The target is a carbohydrate-binding family 25 protein from Syntrophomonadaceae, or possibly a single domain of it.

Target sequence: MASEIRMQGGVVASPYPVNTGENLKIIYNGLLAQSGADRVFLHMGYGPSTHWASIHDQEMMRTDRGFETTLKVERPDRINFCFKDSANNWDNNNGMNWSV

Its site combines a short helix, the loop that follows, and neighboring strands and loops. The binder is an antibody Fv.

Starting sequences: VH: QVQLTESGPGLVAPSQSLSITCTVSGFSLARAYIHWVRQPPGKGLEWLVVIDLQDRSYYNSALKSRLSISKDNSKSQVFLKMNSLQTDDTAMYYCARLGNYGYWGQGTTLTVSS VL: DIELTQSPATLSVTPGDSVSLSCRASQSISYYLHWYQQKSHESPRLLIKYATTLQSGIPSRFSGSGSGTDFTLSINSVETEDFGMYFCQQGSDYPYTFGGGTKLEIK

Structure prediction before any mutation:
């Protein structure tokens, strides 16, 4: 039995809530996916929404639901993220980003 | 229903400039990447340029100095310009949504001839 | 720029034959490879996206395989409407590029 959170801007995260050591699946079907981007990356970091730590990019896989990826949650902090494509277009949820 | 339609001058003399327009419908141009692709008679497809969501452009390396692209979201139009035309620029010119979408216009023929 | 090499340049077959068309990239493009069909006097039509995903409305006799640098388009039991040109296109890096094409023609 899996639970998930559906967020505005075409994002789904599962499981929700997620614990340190678990795998978190992110599905993105927002602006970049709908506009025709071929390559999309998850841009993520831990901690306060104003100061992200351990920032990295993770390439996502195109599926019939949009773009998907799975990450292992390594810290008991808030996970902040947004998306970019190979042309350096960003979808940052109108500046709010996403957090879980 | 998604539609892309190219329009251009048809026949142009060498050394002059090309201006062609892609008119789109069935989707918001402001939320779409639009590509231009050309095809000389009897030959293959050559990718030219893309305009992205923020009006940034990425060009074919060999043609970069002669190409420019722009758009007007309110008119649902994308504009391709090419300078210094030569006879080997004779081709069918397509606008398209590539990749996941695969929507192509019918193309417009450009003939560069004296 | 990423070069795509398609082979063979021309493939002559009889309807009912099964065929494979090759596309090789000059460097890894992961799975960012799309296949198009172009019949005489028509615009290209998307067949396969992301190397293996069949586009909606395309007959199941078409399939795609491969990743990295070597990709294949397969047509199981060629039909008369399948004759024409086939192009691969990479969407991994700008500038985007097309392969030179394979002409599928009746024997």
């Amino acid at each position: 039995m899996a639970s998930e959170i559906r967020m505005q801007g075409g994002v789904v995260a599962s499981p929700y809530p997620v614990n340190t050591g678990e795998n978190l699946k992110i599905i993105y079907n927002g602006l970049l996916a709908q506009s025709g981007a071929d390559r999309v990356f998850l841009h993520m970091g831990y901690g306060p929404s104003t100061h992200w730590a351990s920032i990295h990019d993770q390439e996502m896989m195109r599926t019939d639901r949009g773009f998907e990826t799975t990450l292992k949650v390594e810290r008991p902090d808030r996970i902040n993220f947004c998306f970019k494509d190979s042309a350096n277009n960003w979808d940052n949820n109108n500046g709010m980003n996403w957090s879980v | 229903q998604v539609q892309l339609t190219e329009s251009g001058p048809g026949l142009v003399a060498p050394s002059q400039s090309l201006s062609i327009t892609c008119t789109v419908s069935g989707f918001s141009l402001a939320r779409a990447y639009i590509h231009w692709v050309r095809q000389p008679p009897g030959k293959g497809l050559e990718w030219l340029v893309v305009i992205d969501l923020q009006d940034r452009s990425y060009y074919n390396s060999a043609l970069k100095s002669r190409l420019s692209i722009s758009k007007d979201n309110s008119k649902s139009q994308v504009f391709l310009k090419m300078n210094s035309l030569q006879t080997d620029d004779t081709a069918m010119y397509y606008c398209a949504r590539l990749g996941n979408y695969g929507y192509w216009g019918q193309g417009t023929t450009l003939t560069v001839s004296s | 720029d990423i070069e795509l090499t398609q082979s063979p340049a021309t493939l002559s077959v009889t309807p009912g034959d099964s065929v494979s068309l090759s596309c090789r990239a000059s460097q890894s493009i992961s799975y960012y490879l799309h296949w198009y069909q172009q019949k005489s006097h028509e615009s290209p039509r998307l067949l396969i996206k992301y190397a293996t995903t069949l586009q909606s409305g395309i007959p199941s006799r078409f399939s795609g395989s491969g990743s990295g640098t070597d990709f294949t388009l397969s047509i199981n039991s060629v039909e008369t409407e399948d004759f024409g040109m086939y192009f691969c296109q990479q969407g991994s890096d700008y500038p985007y590029t097309f392969g030179g094409g394979t002409k599928l023609e009746i024997k």

Numbering runs sequentially along each chain. Binder residues are labeled heavy or light, and all others belong to the target. Every structure here is a computed model of the complex, and every binding outcome is a prediction drawn from such models, not a measurement. Each design is compared with the parent sequence, the best one so far.

Light Y94→M replaces a CDR-L3 tyrosine that rests against target A87. The mutation is predicted to be severely damaging and is dropped. No reliable pose emerges, so the methionine's contacts are unknown. A flat, rigid ring may cover the small loop alanine better than a flexible chain can.

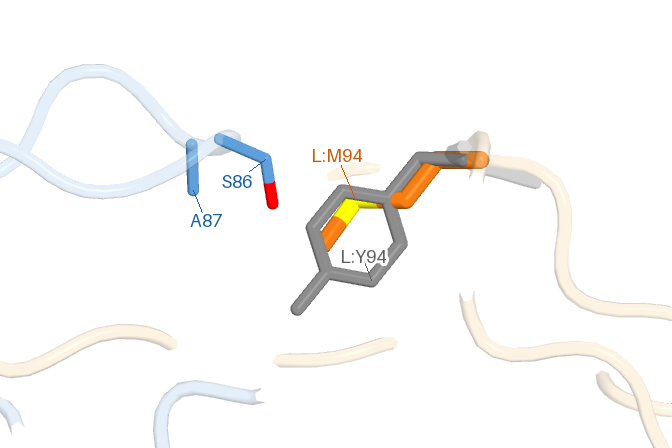
Light Y94→M laid onto the parent pose near target S86 and A87, with the old side chain gray, the new one orange and target residues blue. These views use one predicted model apiece and draw its polar contacts as dashes; the description keeps to bonds found in a majority of the models.

Heavy Y33→E alters CDR-H1, where the tyrosine lies against target S35 and A37, hydrogen-bonds to D85 and N89, and shares a backbone-to-backbone hydrogen bond with S35. This design is far inferior by the score, and the tyrosine stays. The complex cannot be modeled with confidence. Glutamate probably sacrifices the ring's packing while bringing a negative charge close to target D85.

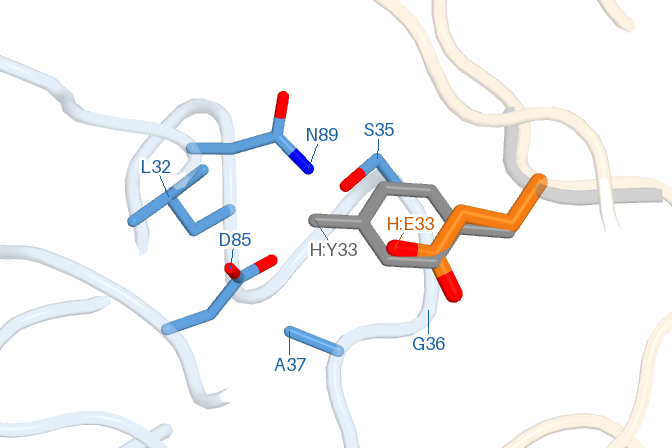
Heavy Y33→E laid onto the parent pose, with target S35, A37, D85 and N89.

Heavy R97→H changes a CDR-H3 arginine that hydrogen-bonds to the backbone of target Q34 and S35. It is predicted to be damaging and is not kept. The new pose is uncertain. Arginine suits the exposed carbonyls at the end of a helix, and the shorter, mostly neutral histidine may fail to reach them.

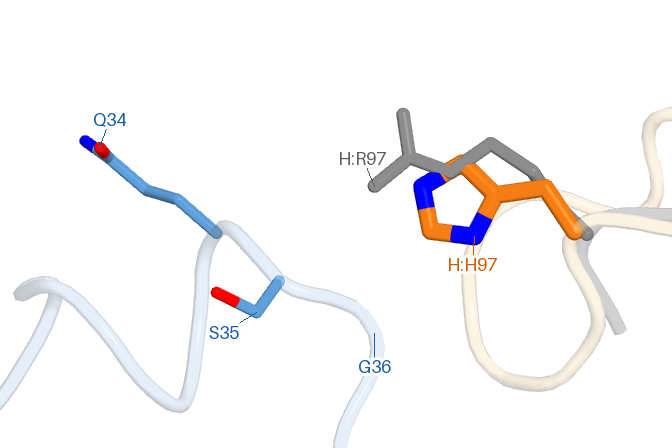
Heavy R97→H beside target Q34, S35 and G36.

Heavy L53→R swaps the CDR-H2 leucine that sits against L31 and S35 of the target helix. By the score the result is far inferior, so the parent sequence stands. The model settles on no trustworthy arrangement. A long, charged side chain is likely a poor partner for the nonpolar surface of target L31.

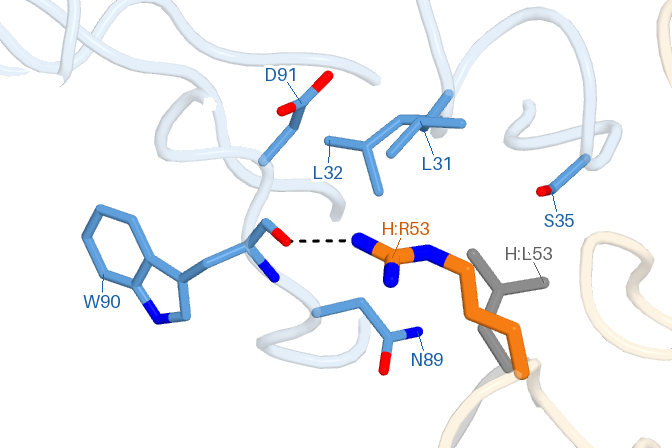
Heavy L53→R among target residues including L31, S35 and N89.

Light S92→Y enlarges a CDR-L3 residue whose backbone hydrogen-bonds to target R39. The mutation is predicted to be advantageous and enters the parent sequence. The backbone bond persists, and the tyrosine now also lies against R39. Aromatic rings pair well with arginine, so this added surface plausibly helps, at least in the present background.

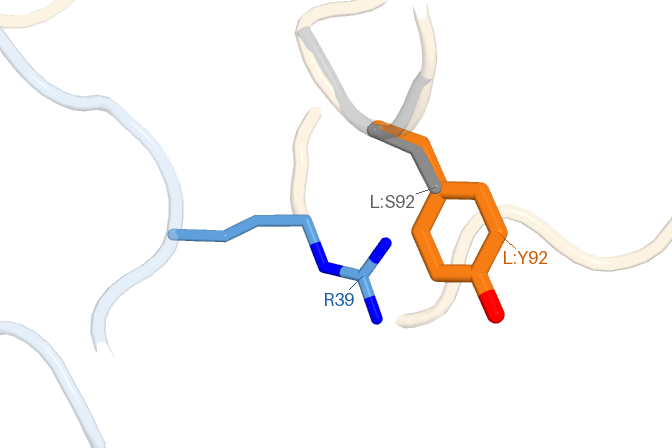
Light S92→Y beside target R39.

Light Y31→I replaces a CDR-L1 tyrosine that touches target M61 and hydrogen-bonds to the backbone of R62. The design is inferior by the score and is set aside. Its pose is too doubtful to read contacts from, but isoleucine has no hydroxyl to offer that backbone, which may account for the decline.

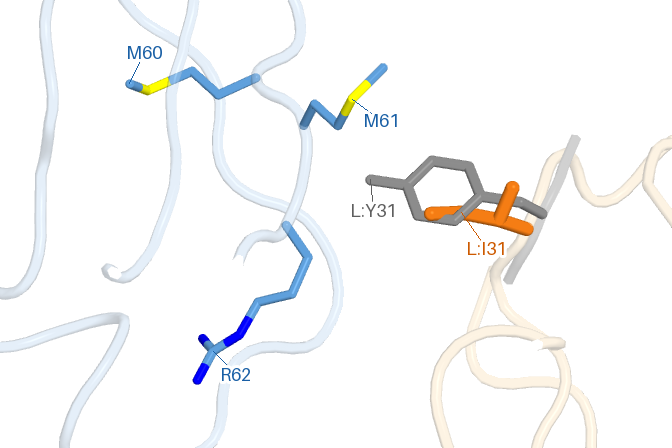
Light Y31→I with target M60, M61 and R62.

Light Y31→W puts a larger aromatic in place of the same tyrosine, with its contacts to target M61 and the R62 backbone. This is predicted to be damaging too, and tyrosine remains. Tryptophan still meets M61 but makes no hydrogen bond to R62. Together, the two substitutions suggest that nonpolar bulk is not enough here and that the hydroxyl matters.

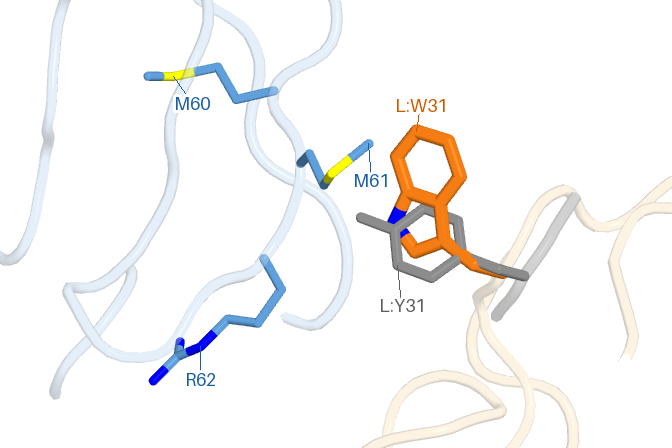
Light Y31→W with target M60, M61 and R62.

Light Y92→R changes the recently added tyrosine, which holds target R39 through side-chain packing and a backbone hydrogen bond. The score places the design as inferior, and it is discarded. There is no dependable pose to inspect. Repulsion between the new arginine and target R39 is a reasonable guess at the cause.

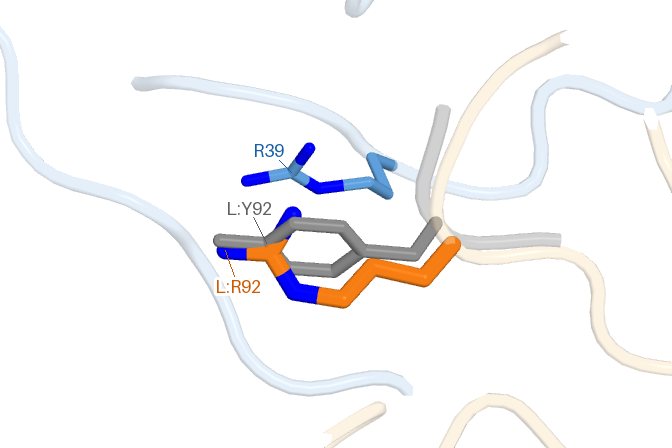
Light Y92→R beside target R39.

Heavy R56→L replaces a CDR-H2 arginine that leans on target N88 and hydrogen-bonds to N89 and the backbone of A87 and N88. The mutation is predicted to be tolerated, with no clear gain, so the parent sequence keeps arginine. Leucine makes no consistent contact with the target. The arginine's bonds apparently add little net benefit, perhaps because water satisfies the same groups about as well.

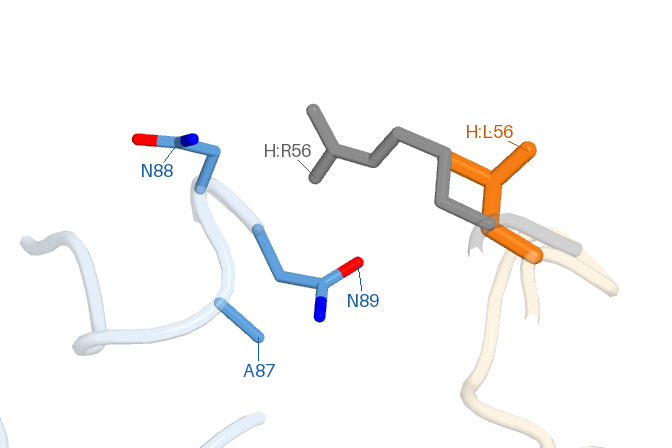
Heavy R56→L near target A87, N88 and N89.

Light Q89→Y alters a CDR-L3 glutamine that only grazes target D38. The design is inferior by the score and goes no further. Tyrosine engages D38 just as faintly, while light D93 loses its salt bridge to target R39 and light Y96 loses its packing against D38. The larger ring seems to disturb its neighbors without contributing a useful contact of its own.

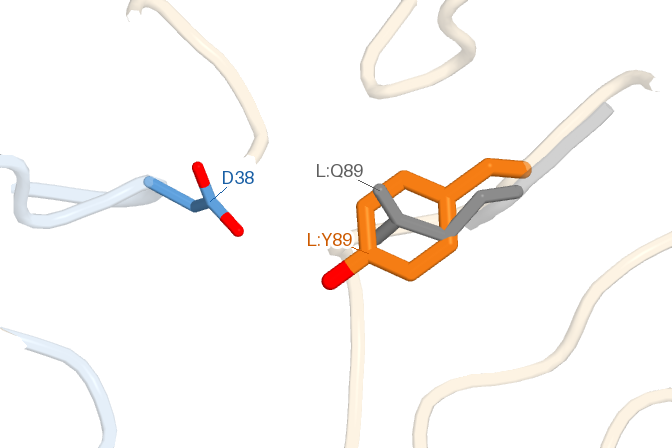
Light Q89→Y near target D38.

Heavy N100→Y changes a CDR-H3 asparagine that rests on target R62. It is predicted to be advantageous and is carried forward with light Y92. The tyrosine also rests on R62, while two contacts disappear elsewhere: the backbone bond from heavy Y33 to target S35 and the salt bridge from light D93 to target R39. A broader face against the arginine may help, though the contacts alone do not explain the gain.

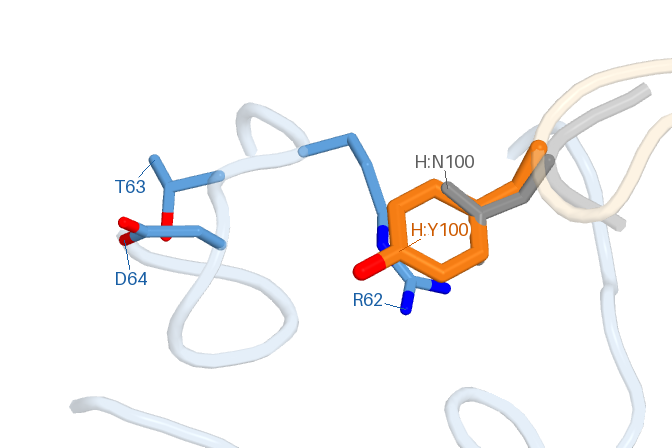
Heavy N100→Y with target R62, T63 and D64.

Light Y92→E puts an acid where tyrosine lies along target R39 and bonds to it through the backbone. The prediction is that this is severely damaging, and the parent sequence is unchanged. No credible pose is found. A salt bridge to R39 might look attractive, but light D93 and target E59 are nearby, and another negative charge may be unwelcome among them.

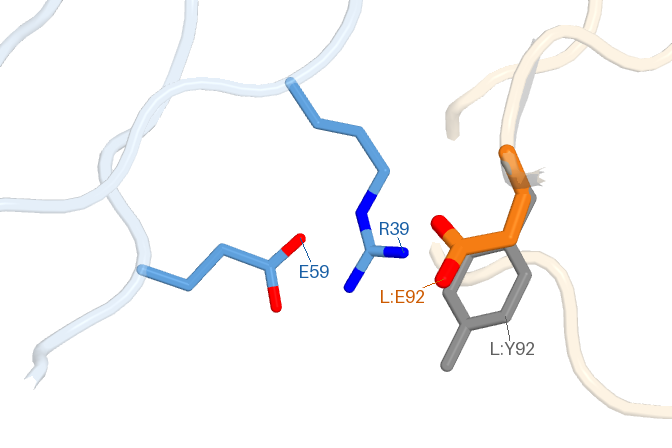
Light Y92→E laid onto the parent pose, with target R39 and E59.

Light Y92→S restores the starting residue, removing the ring that contacts target R39. The reversion is predicted to be tolerated, roughly level with the parent sequence, which retains tyrosine. Serine preserves the backbone bond to R39, and light D93 regains its salt bridge to that arginine. The bridge may offset the lost packing, so the tyrosine's earlier advantage appears to depend on the surrounding sequence.

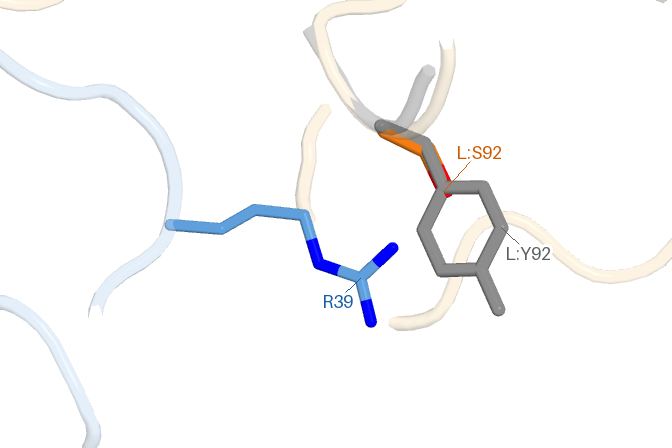
Light Y92→S beside target R39.

Heavy L53→S shrinks the leucine that, in the current parent sequence, touches target L31, S35 and N89. The design is far inferior by the score and is rejected. Serine merely brushes S35, and heavy R56 no longer leans on target N88. Hydrogen bonds appear from heavy Y33 to target S35, heavy Y100 to target D64 and light H34 to target D38, yet they do not rescue it. With both arginine and serine faring badly, this position probably needs nonpolar packing against the helix.

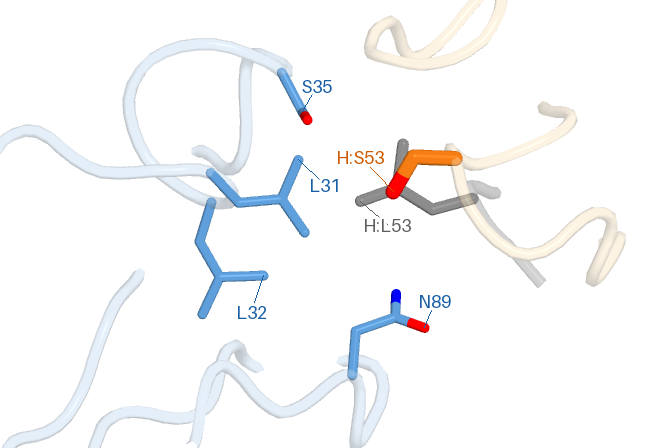
Heavy L53→S with target L31, L32, S35 and N89.

Heavy D52→F replaces a CDR-H2 aspartate that hydrogen-bonds to target N89. The mutation is predicted to be strongly advantageous and joins the parent sequence. Phenylalanine packs against target A87 and N89, while heavy Y58 gives up its contacts with A87 and heavy R56 its packing on N88. Heavy Y33 recovers its backbone bond to target S35, and hydrogen bonds form from heavy Y101 to the target A33 backbone and from light H34 to target D38. The ring may seat the Fv better across the site, and removing a charge that is costly to bury could also help.

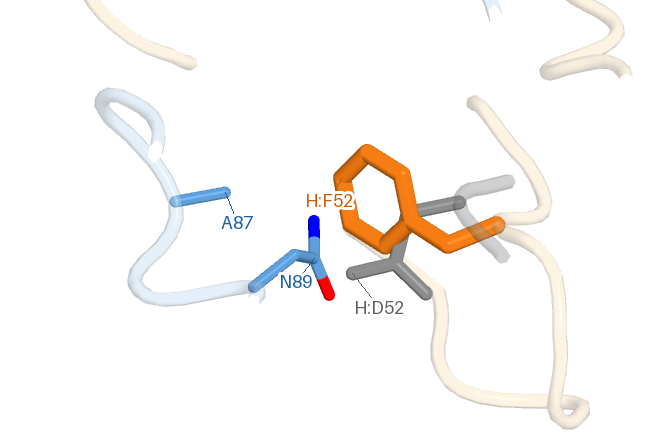
Heavy D52→F with target A87 and N89.

The best design overall is heavy D52→F + heavy N100→Y + light S92→Y. It is far superior to the start by the score, and its interface is modeled with confidence.

Final sequences: VH: QVQLTESGPGLVAPSQSLSITCTVSGFSLARAYIHWVRQPPGKGLEWLVVIFLQDRSYYNSALKSRLSISKDNSKSQVFLKMNSLQTDDTAMYYCARLGYYGYWGQGTTLTVSS VL: DIELTQSPATLSVTPGDSVSLSCRASQSISYYLHWYQQKSHESPRLLIKYATTLQSGIPSRFSGSGSGTDFTLSINSVETEDFGMYFCQQGYDYPYTFGGGTKLEIK

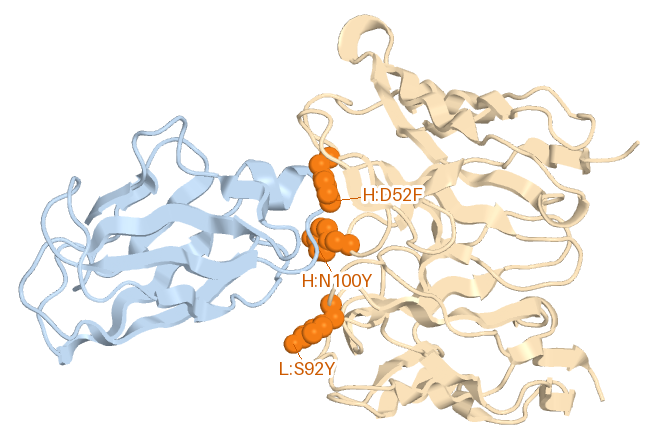
The whole final complex, with the target pale blue, the binder pale orange and the side chains that differ from the start as orange spheres.

The predictions favor a binder that covers this site with aromatic rings and well-placed hydrogen bonds. At the target helix, they favor a nonpolar leucine at heavy 53, a long donor such as arginine at heavy 97, and tyrosine at heavy 33, which also reaches target D85 and N89. Around target A87, they prefer rings: tyrosine at light 94 and phenylalanine at heavy 52, the largest single gain. Near target M61 and R62, they favor tyrosine at light 31 and at heavy 100, which also hydrogen-bonds to target D64 in the final model.

Target D38 and R39 are held by light Y32, H34, Y50, Y92 and Y96, of which only position 92 is varied here. It accepts tyrosine or serine once heavy Y100 is present, and heavy 56 likewise accepts leucine despite the lost bonds. The predictions argue against either charge at light 92, an acid at heavy 33, polar or charged residues at heavy 53, loss of the hydroxyl at light 31, and a bulky ring at light 89.